Editing a minibinder against a bacterial EthD domain-containing protein

The target is a bacterial EthD domain-containing protein.

Target sequence: MSAQPENLPIYLFGLYRWAGTTPEEFRDHYLNKHVEIGKRIPGVAWYYTFLNREPQTGQEGAPRPDAFAVLCFESEEALREAPNSSAWADAMKDNIGFVSHFDTYSVHRVTLIPEQK

Starting binder sequence: MLTDEELDELDEIADRALEASKDPDASFEERMRAFNIYYRIEALQYGLTKSPIRKRESEARLKKILRENR

Co-folded model of the target and the binder:
Amino acid sequence: MSAQPENLPIYLFGLYRWAGTTPEEFRDHYLNKHVEIGKRIPGVAWYYTFLNREPQTGQEGAPRPDAFAVLCFESEEALREAPNSSAWADAMKDNIGFVSHFDTYSVHRVTLIPEQK
Amino acid sequence: MLTDEELDELDEIADRALEASKDPDASFEERMRAFNIYYRIEALQYGLTKSPIRKRESEARLKKILRENR
Repeated sequence: MSAQPENLPIYLFGLYRWAGTTPEEFRDHYLNKHVEIGKRIPGVAWYYTFLNREPQTGQEGAPRPDAFAVLCFESEEALREAPNSSAWADAMKDNIGFVSHFDTYSVHRVTLIPEQK
Repeated sequence: MLTDEELDELDEIADRALEASKDPDASFEERMRAFNIYYRIEALQYGLTKSPIRKRESEARLKKILRENR
């Protein structure tokens, strides 16, 4: 059977740390504080994050994302409404302190090799 | 160095971007592109008050936003 894109809409973010901060400082705030805010965003079917295993070290800022956040929404309506939520506003306010900018993408997931049980 | 006039222009760009991010007639992608402009301006203006490295990064990027949106 051929692989098919899944129907549920997905938002993918690439998150970049500020100059003058380290990957460790970024990860500590991100995993201990920020993701708890993001988990309150309504209409999310599943939510993963991926940490860059080889971030640019030093304090000159990140030329590549330090992390990727991937949120799948229960419907197109849920995806359209998420930015209007107070949880989204709280997450963006928290972002300013440790994220200089971010990329965003609207994507579909395609499973090529299913996870083993 | 950003002038007072340039700072006012950035505020106007951010205001328009925020309004565009809330436009119910725009596609999701259009609204998110607008929100990213607003976020970038807000975060970079915050960065102007920080360490010298962060301030220099913020000034350079804000100047680029001005050039691209004039």

None of these binders was made or tested, so every structure and binding effect described here is a computed prediction.

Round 1 tried M32F in the binder's second helix, and predicted binding was essentially unchanged. The starting design could not be placed reliably on the target, so the methionine had no contacts to compare. The phenylalanine rested against target T104, but this brought no clear benefit. The starting design remained the reference, meaning the best design so far, on which each round was built and against which it was judged.

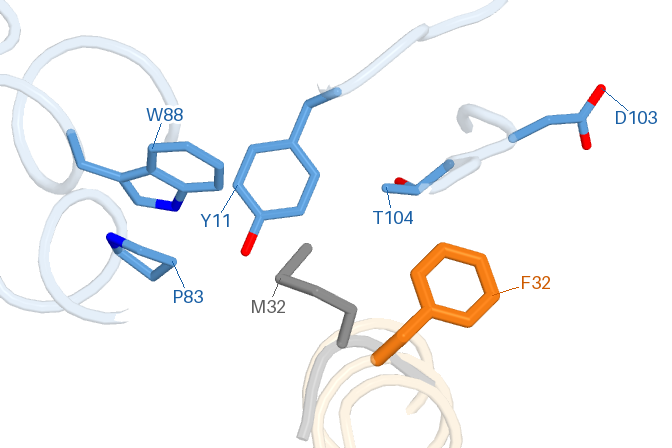
M32F near target Y11, W88 and T104, with the old side chain in gray, the new one in orange and target residues in blue. Here and below, any dashes link polar atoms that lie close in one sampled model; the text counts only contacts that most of the models share.

Round 2 made I53L in the third helix, which the calculation neither favored nor disfavored. Leucine has the size and hydrophobic character of isoleucine and differs only in where it branches. The binder found no dependable position with either residue, and the edit was dropped.

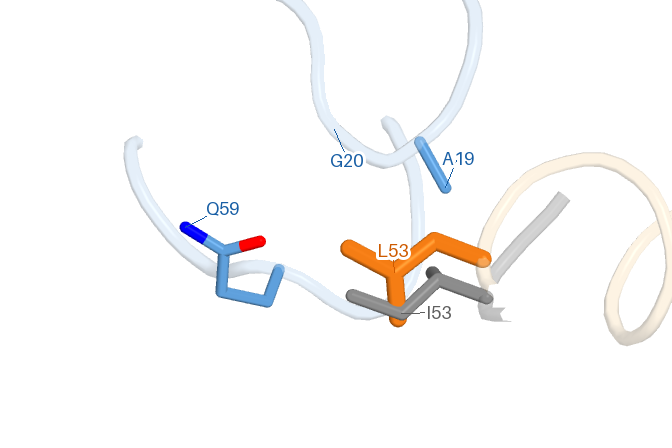
I53L beside target A19, G20 and Q59.

Round 3 combined F28V+R31H+Y39H, all in the second helix, and the design was predicted to bind about as well as the reference. Each edit made a side chain smaller, and R31H also gave up a full positive charge. The binding mode stayed uncertain, leaving no contacts to interpret, and none of the edits was kept.

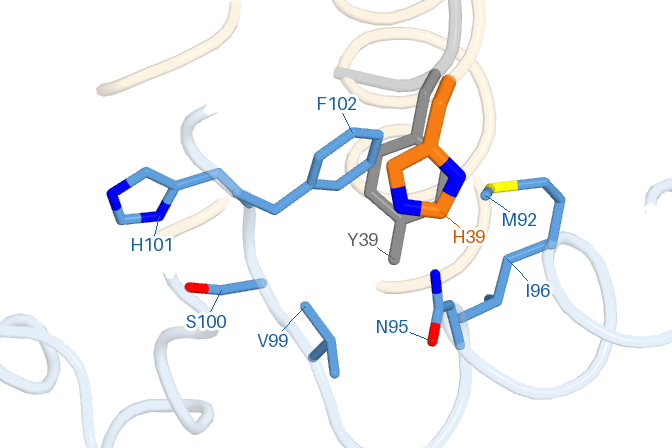
Y39H with target N95, I96, V99 and F102.

Round 4 introduced F28I+F35M+Y39H along the same helix and gave a better predicted binder. A defined interface now appeared. Binder I28 lay against target Y11 and L79, while binder M35 met target W88, M92 and F102, a hydrophobic group well suited to a flexible, nonpolar side chain. Binder H39 sat among target N95, I96, V99 and F102 and hydrogen-bonded to the backbone of V99. Y39H had brought no gain with different partners in round 3, so the surrounding edits probably mattered, although none can be credited alone. This design became the reference.

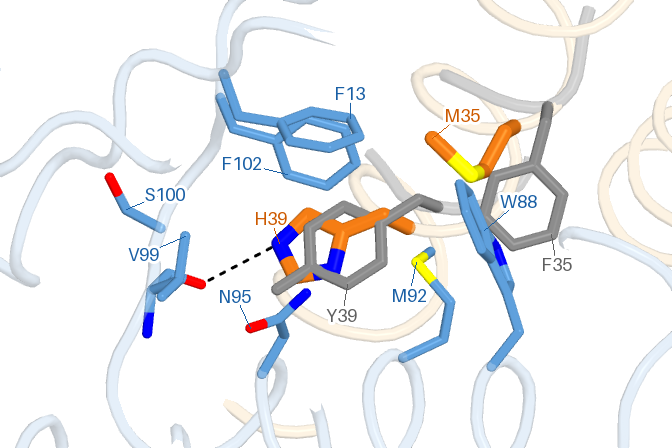
Y39H and F35M among target W88, M92, N95, V99 and F102.

In round 5, the single edit H39A reduced predicted binding. Alanine has neither a ring to fill the space beside target I96 and F102 nor a polar side chain to bond with the V99 backbone, and the binder no longer settled into a reliable position. This suggests that the histidine helped anchor the second helix, and it was retained.

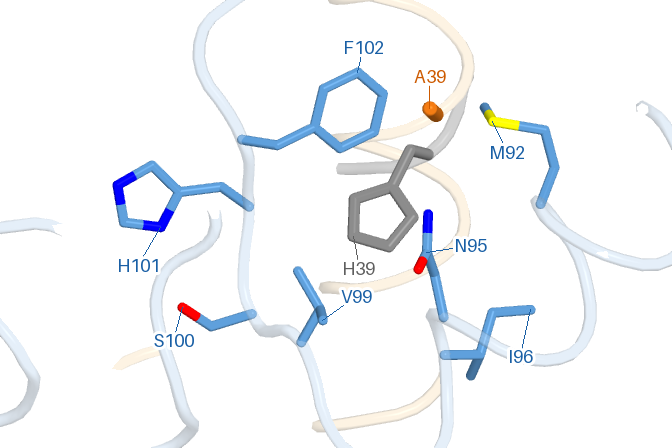
H39A next to target N95, I96, V99 and F102.

Round 6 paired M32A+H39Y and was disfavored by the calculation. In the reference, binder M32 touched target Y11 and T104. Alanine removed most of that side chain, while tyrosine put a larger ring where histidine had bonded to the target backbone. The placement became uncertain, either edit could have been responsible, and both were discarded.

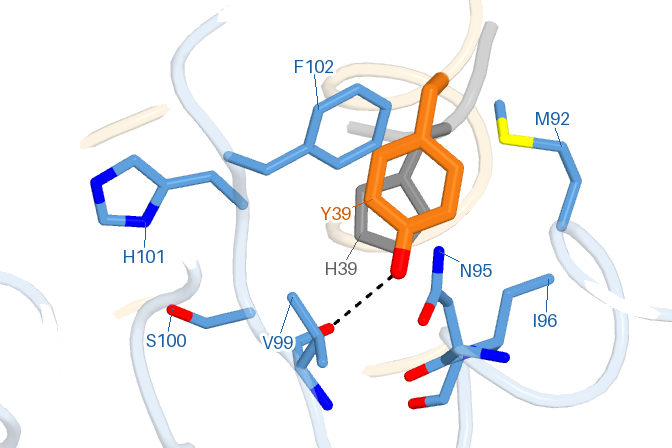
H39Y alongside target M92, I96, V99 and F102.

Round 7 tested I28E+H39A+R54G, a design predicted to bind far worse. Besides removing the histidine, it put a charge where binder I28 had met target Y11 and L79, and deleted the third-helix side chain that had leaned on target W18. No trustworthy binding mode remained. The loss was greater than with H39A alone, which suggests that at least one of the other edits added to it. The reference stood.

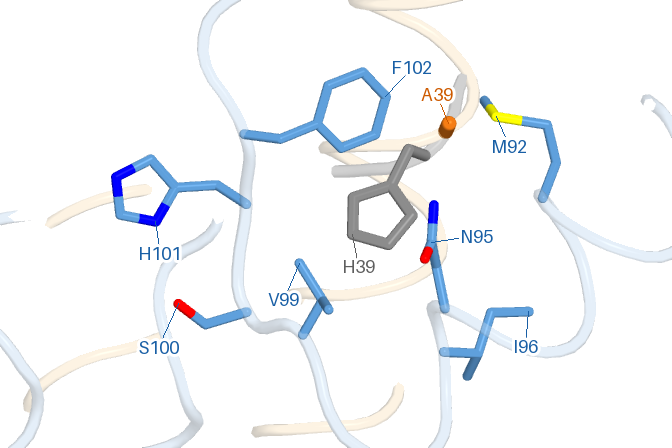
H39A in the vicinity of target N95, I96, V99 and F102.

Round 8 made L44G+R54Q, in the second and third helices respectively, and predicted binding was greatly improved. Both original side chains had pressed against target W18. Afterward, binder G44 only grazed that tryptophan, while binder Q54 stayed against it and added a hydrogen bond to the backbone of target A19. Elsewhere, binder I53 gained contact with target A19 and Q59, and binder M35 with target F13.

One plausible reading is that removing the leucine made room around target W18 and let the third helix settle onto that loop, where glutamine's neutral amide could pair with the backbone. The two edits were not tried separately, so their shares are unknown. Both were carried into the new reference.

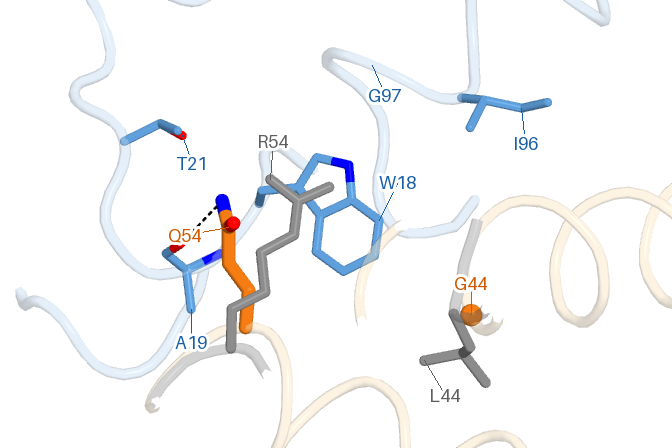
R54Q and L44G around target W18, A19 and T21.

Round 9 placed Q54H+R61K in the third helix and produced a poorer predicted binder. Histidine preserved the glutamine's contacts with target W18 and A19. Lysine, however, only brushed target S100 and H101, whereas arginine had lain against H101 and hydrogen-bonded to it. Binder E57 also lost its bond to the target A19 backbone, and binder I53 parted from target Q59. Arginine's broad, flat tip may suit this site better, although the histidine could share the blame. Neither edit was kept.

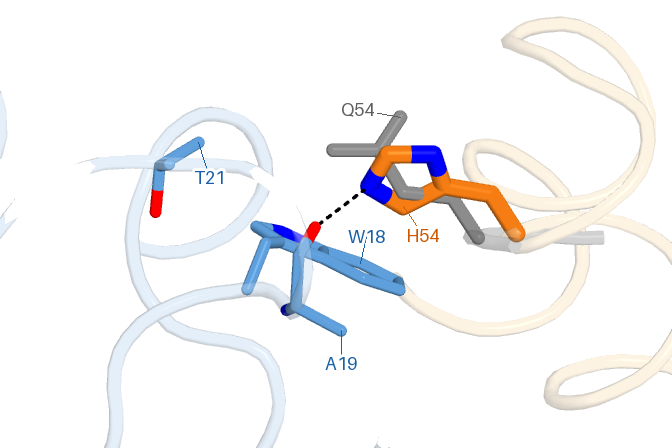
Q54H with target W18, A19 and T21.

Round 10 tried Y46S, late in the second helix, and the design was predicted to bind worse. The tyrosine had covered target I96 and G97, while serine scarcely reached I96. Both residues carry a hydroxyl, so the likely loss was the reach and surface of the aromatic ring. A new contact between binder H39 and target M92 did not compensate, and the tyrosine stayed.

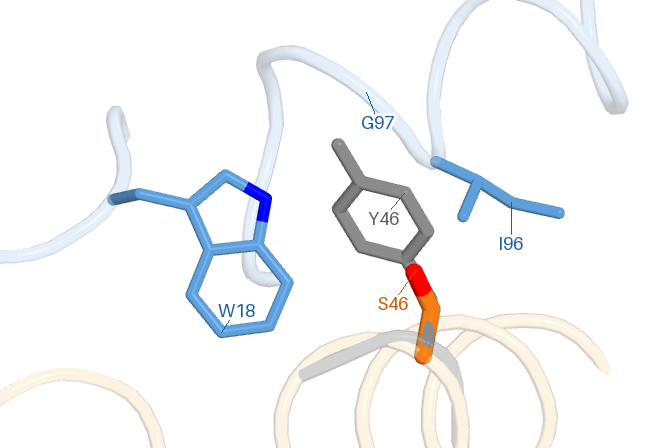
Y46S near target W18, I96 and G97.

Round 11 brought together M35I+H39V+R61N, which the calculation strongly disfavored. Binder I35 still touched target W88 and M92 but missed F13 and F102. Binder V39 met target M92 and F102, giving up N95, I96 and V99 along with the backbone hydrogen bond. Binder N61 had no lasting contact, and binder N36 switched its hydrogen bond from target T104 to the F102 backbone. All three replacements have less reach, which probably loosened several parts of the interface at once. They were set aside.

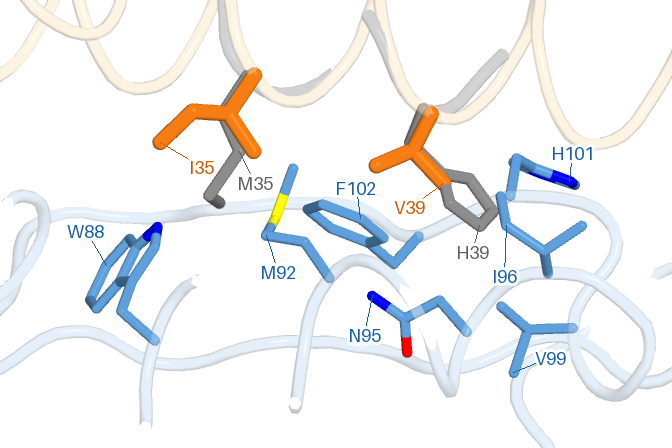
H39V and M35I among target W88, M92, V99 and F102.

With M32A+Y46R in round 12, predicted binding was sharply reduced. Binder A32 kept target T104 but lost Y11 and F13, and binder R46 kept target I96 but lost G97. Binder I28 picked up target S106. The pair removed hydrophobic surface at one site and set a charge against a nonpolar residue at another, either of which could have been costly. The reference did not change.

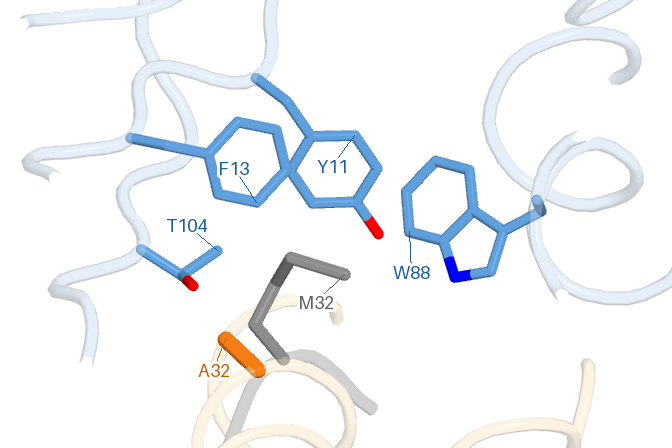
M32A facing target Y11, F13, W88 and T104.

Round 13 applied H39L+G44M+S58F and yielded a far poorer predicted binder. Leucine cannot make the histidine's side-chain hydrogen bond to target V99. Binder G44 and S58 had both been at the edge of contact with target W18, so large replacements may have crowded it. This remains a guess, because the variant could not be positioned with confidence. It was dropped.

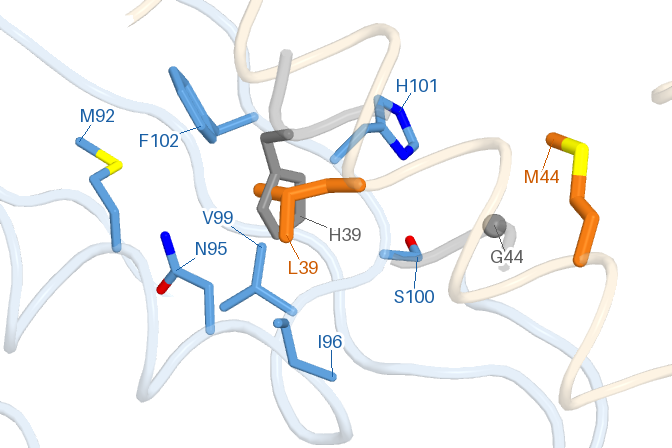
H39L and G44M, shown with target N95, I96, V99 and F102.

Round 14 made I28Q+M32Y+I53Q, and the calculation disfavored it. Binder Q28 held on to target L79 but lost Y11. Binder Y32 added target L79 and W88 to the methionine's contacts, while binder Q53 traded packing against target A19 and Q59 for a hydrogen bond to the G20 backbone. The bond from binder N36 to target T104 disappeared. Making two hydrophobic positions polar may have outweighed the tyrosine's wider contact, or the ring itself may have fitted poorly. None of the edits went forward.

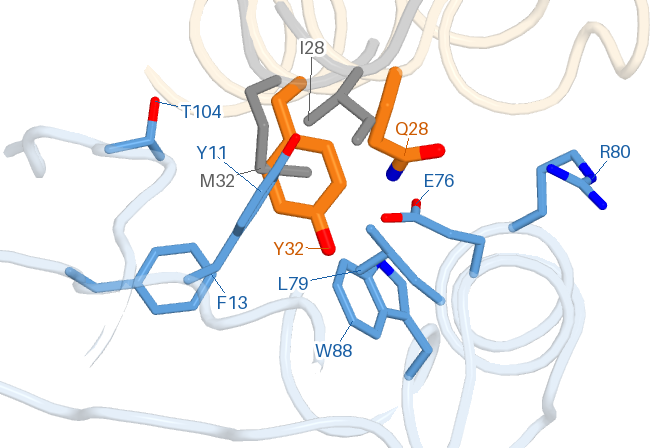
M32Y and I28Q beside target Y11, F13, L79, W88 and T104.

Round 15 combined K22I+M32Y+H39L, spanning the first and second helices, and the design was predicted to bind much worse. The binder shifted on the target. Its K22 had lightly touched target N84, whereas I22 found no stable partner. Binder Y32 gained target W88 but lost T104, and binder L39 retained only target F102. Binder R31 lost its bond to the target R80 backbone, and binder M35 left target F13 and W88. The result fits an anchoring role for the histidine without isolating it, and the reference was retained.

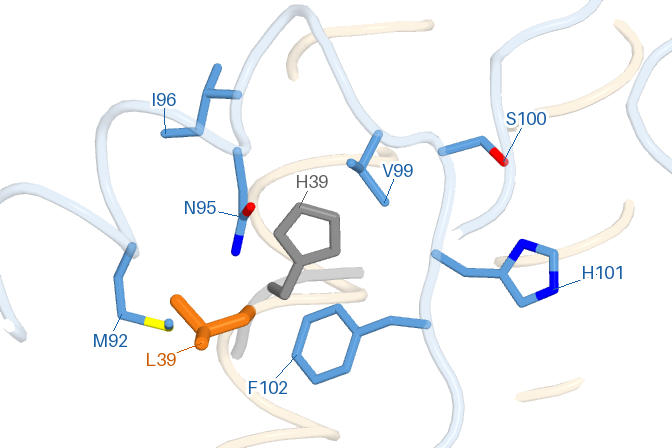
H39L close to target N95, I96, V99 and F102.

Round 16 tested I53Y alone, and predicted binding was reduced. The tyrosine kept the isoleucine's contacts with target A19 and Q59, added G20 and hydrogen-bonded to Q59. Farther away, binder H39 gained target M92 and binder M35 lost target F13. These changes do not readily explain the outcome, a reminder that extra contacts need not make a better design. Isoleucine was kept.

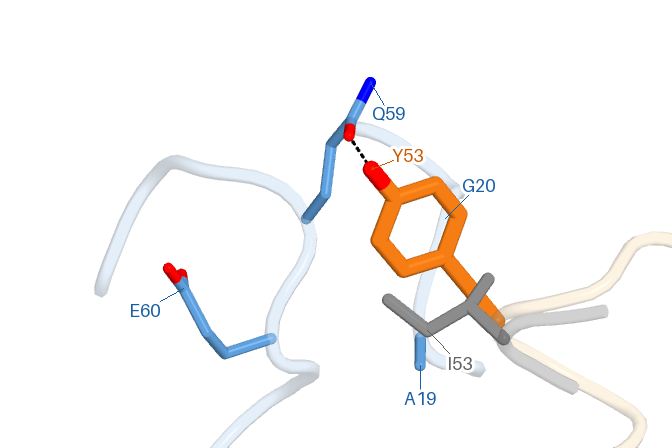
I53Y with target A19, G20, Q59 and E60.

Round 17 introduced Q54W, which made a poorer predicted binder. Like glutamine, tryptophan touched target W18 and bonded to the A19 backbone, and it also reached T21. Binder M35 again lost target F13. The local contacts offer no clear cause, though this result and the design containing Q54H hint that a rigid ring fits here less comfortably than a flexible amide. The glutamine remained.

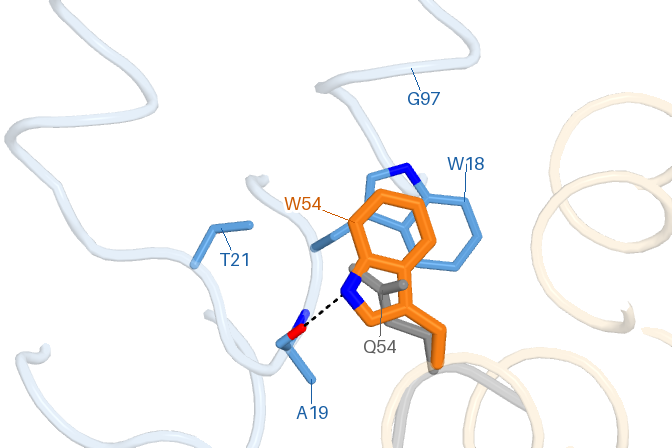
Q54W next to target W18, A19, T21 and G97.

Round 18 made R31Q in the second helix, and the design was predicted to bind better. Binder R31 had lain against target R80 and hydrogen-bonded to its backbone, bringing two positive side chains close together. Glutamine hydrogen-bonded to R80 without carrying a charge, which plausibly eased the repulsion. Binder K22 gained contact with target P83 and bonded through its own backbone to target N84, while binder I28 reached target S106. Binder M35 lost target F13, M92 and F102, so the missing F13 contact is a weak explanation for earlier setbacks. The edit was carried forward.

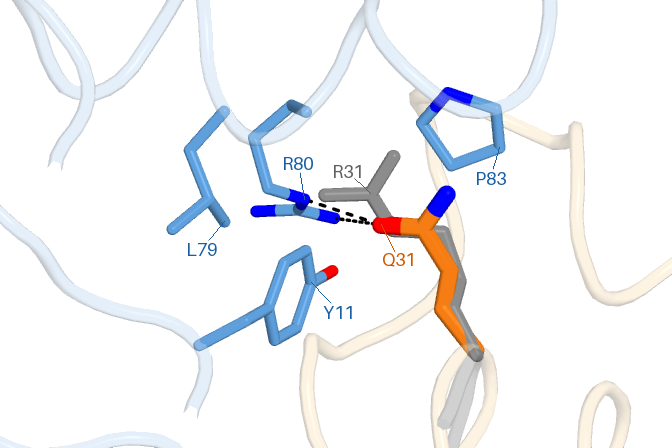
R31Q near target Y11, L79, R80 and P83.

The design from round 18 was the best overall. It carried F28I+R31Q+F35M+Y39H+L44G+R54Q, had a confidently modelled interface and was predicted to bind far better than the starting design.

Final binder sequence: MLTDEELDELDEIADRALEASKDPDASIEEQMRAMNIYHRIEAGQYGLTKSPIQKRESEARLKKILRENR

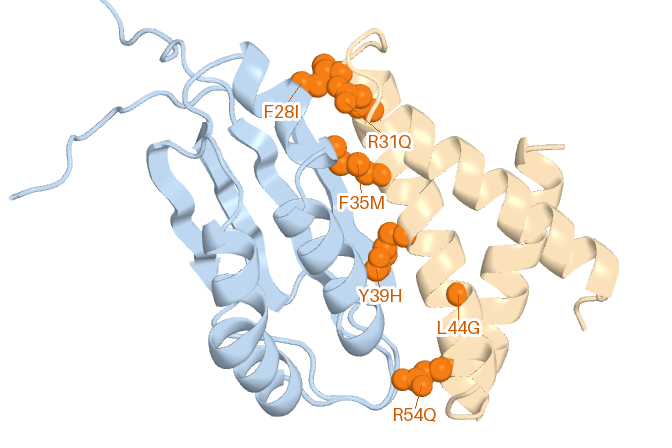
The whole final complex, with the target in pale blue, the binder in pale orange and the side chains that differ from the start as orange spheres.

Against this target, the predictions favor an interface carried by the binder's second helix and supported by its third. Histidine at binder position 39 combines packing against target I96 and F102 with hydrogen bonds to the V99 and S100 backbones. Nonpolar binder residues I28, M32 and M35 cover the surface around target Y11, L79, W88 and T104, and the aromatic ring of binder Y46 spans target W18, I96 and G97. Opposite target R80, neutral glutamine at binder position 31 is preferred to arginine. Near target W18 and A19, the favored binder combination is a minimal G44, a flexible amide at Q54 and an aliphatic I53. Binder N36 and R61 add hydrogen bonds to target T104 and S100, respectively.

The predictions argue most directly against shrinking binder H39 or Y46, placing large aromatic rings at 53 or 54, and keeping arginine at 31. Less certainly, because those edits came in groups, they also disfavor polar residues at 28, alanine or tyrosine at 32, shorter side chains at 35 or 61, and bulk at 44 or 58.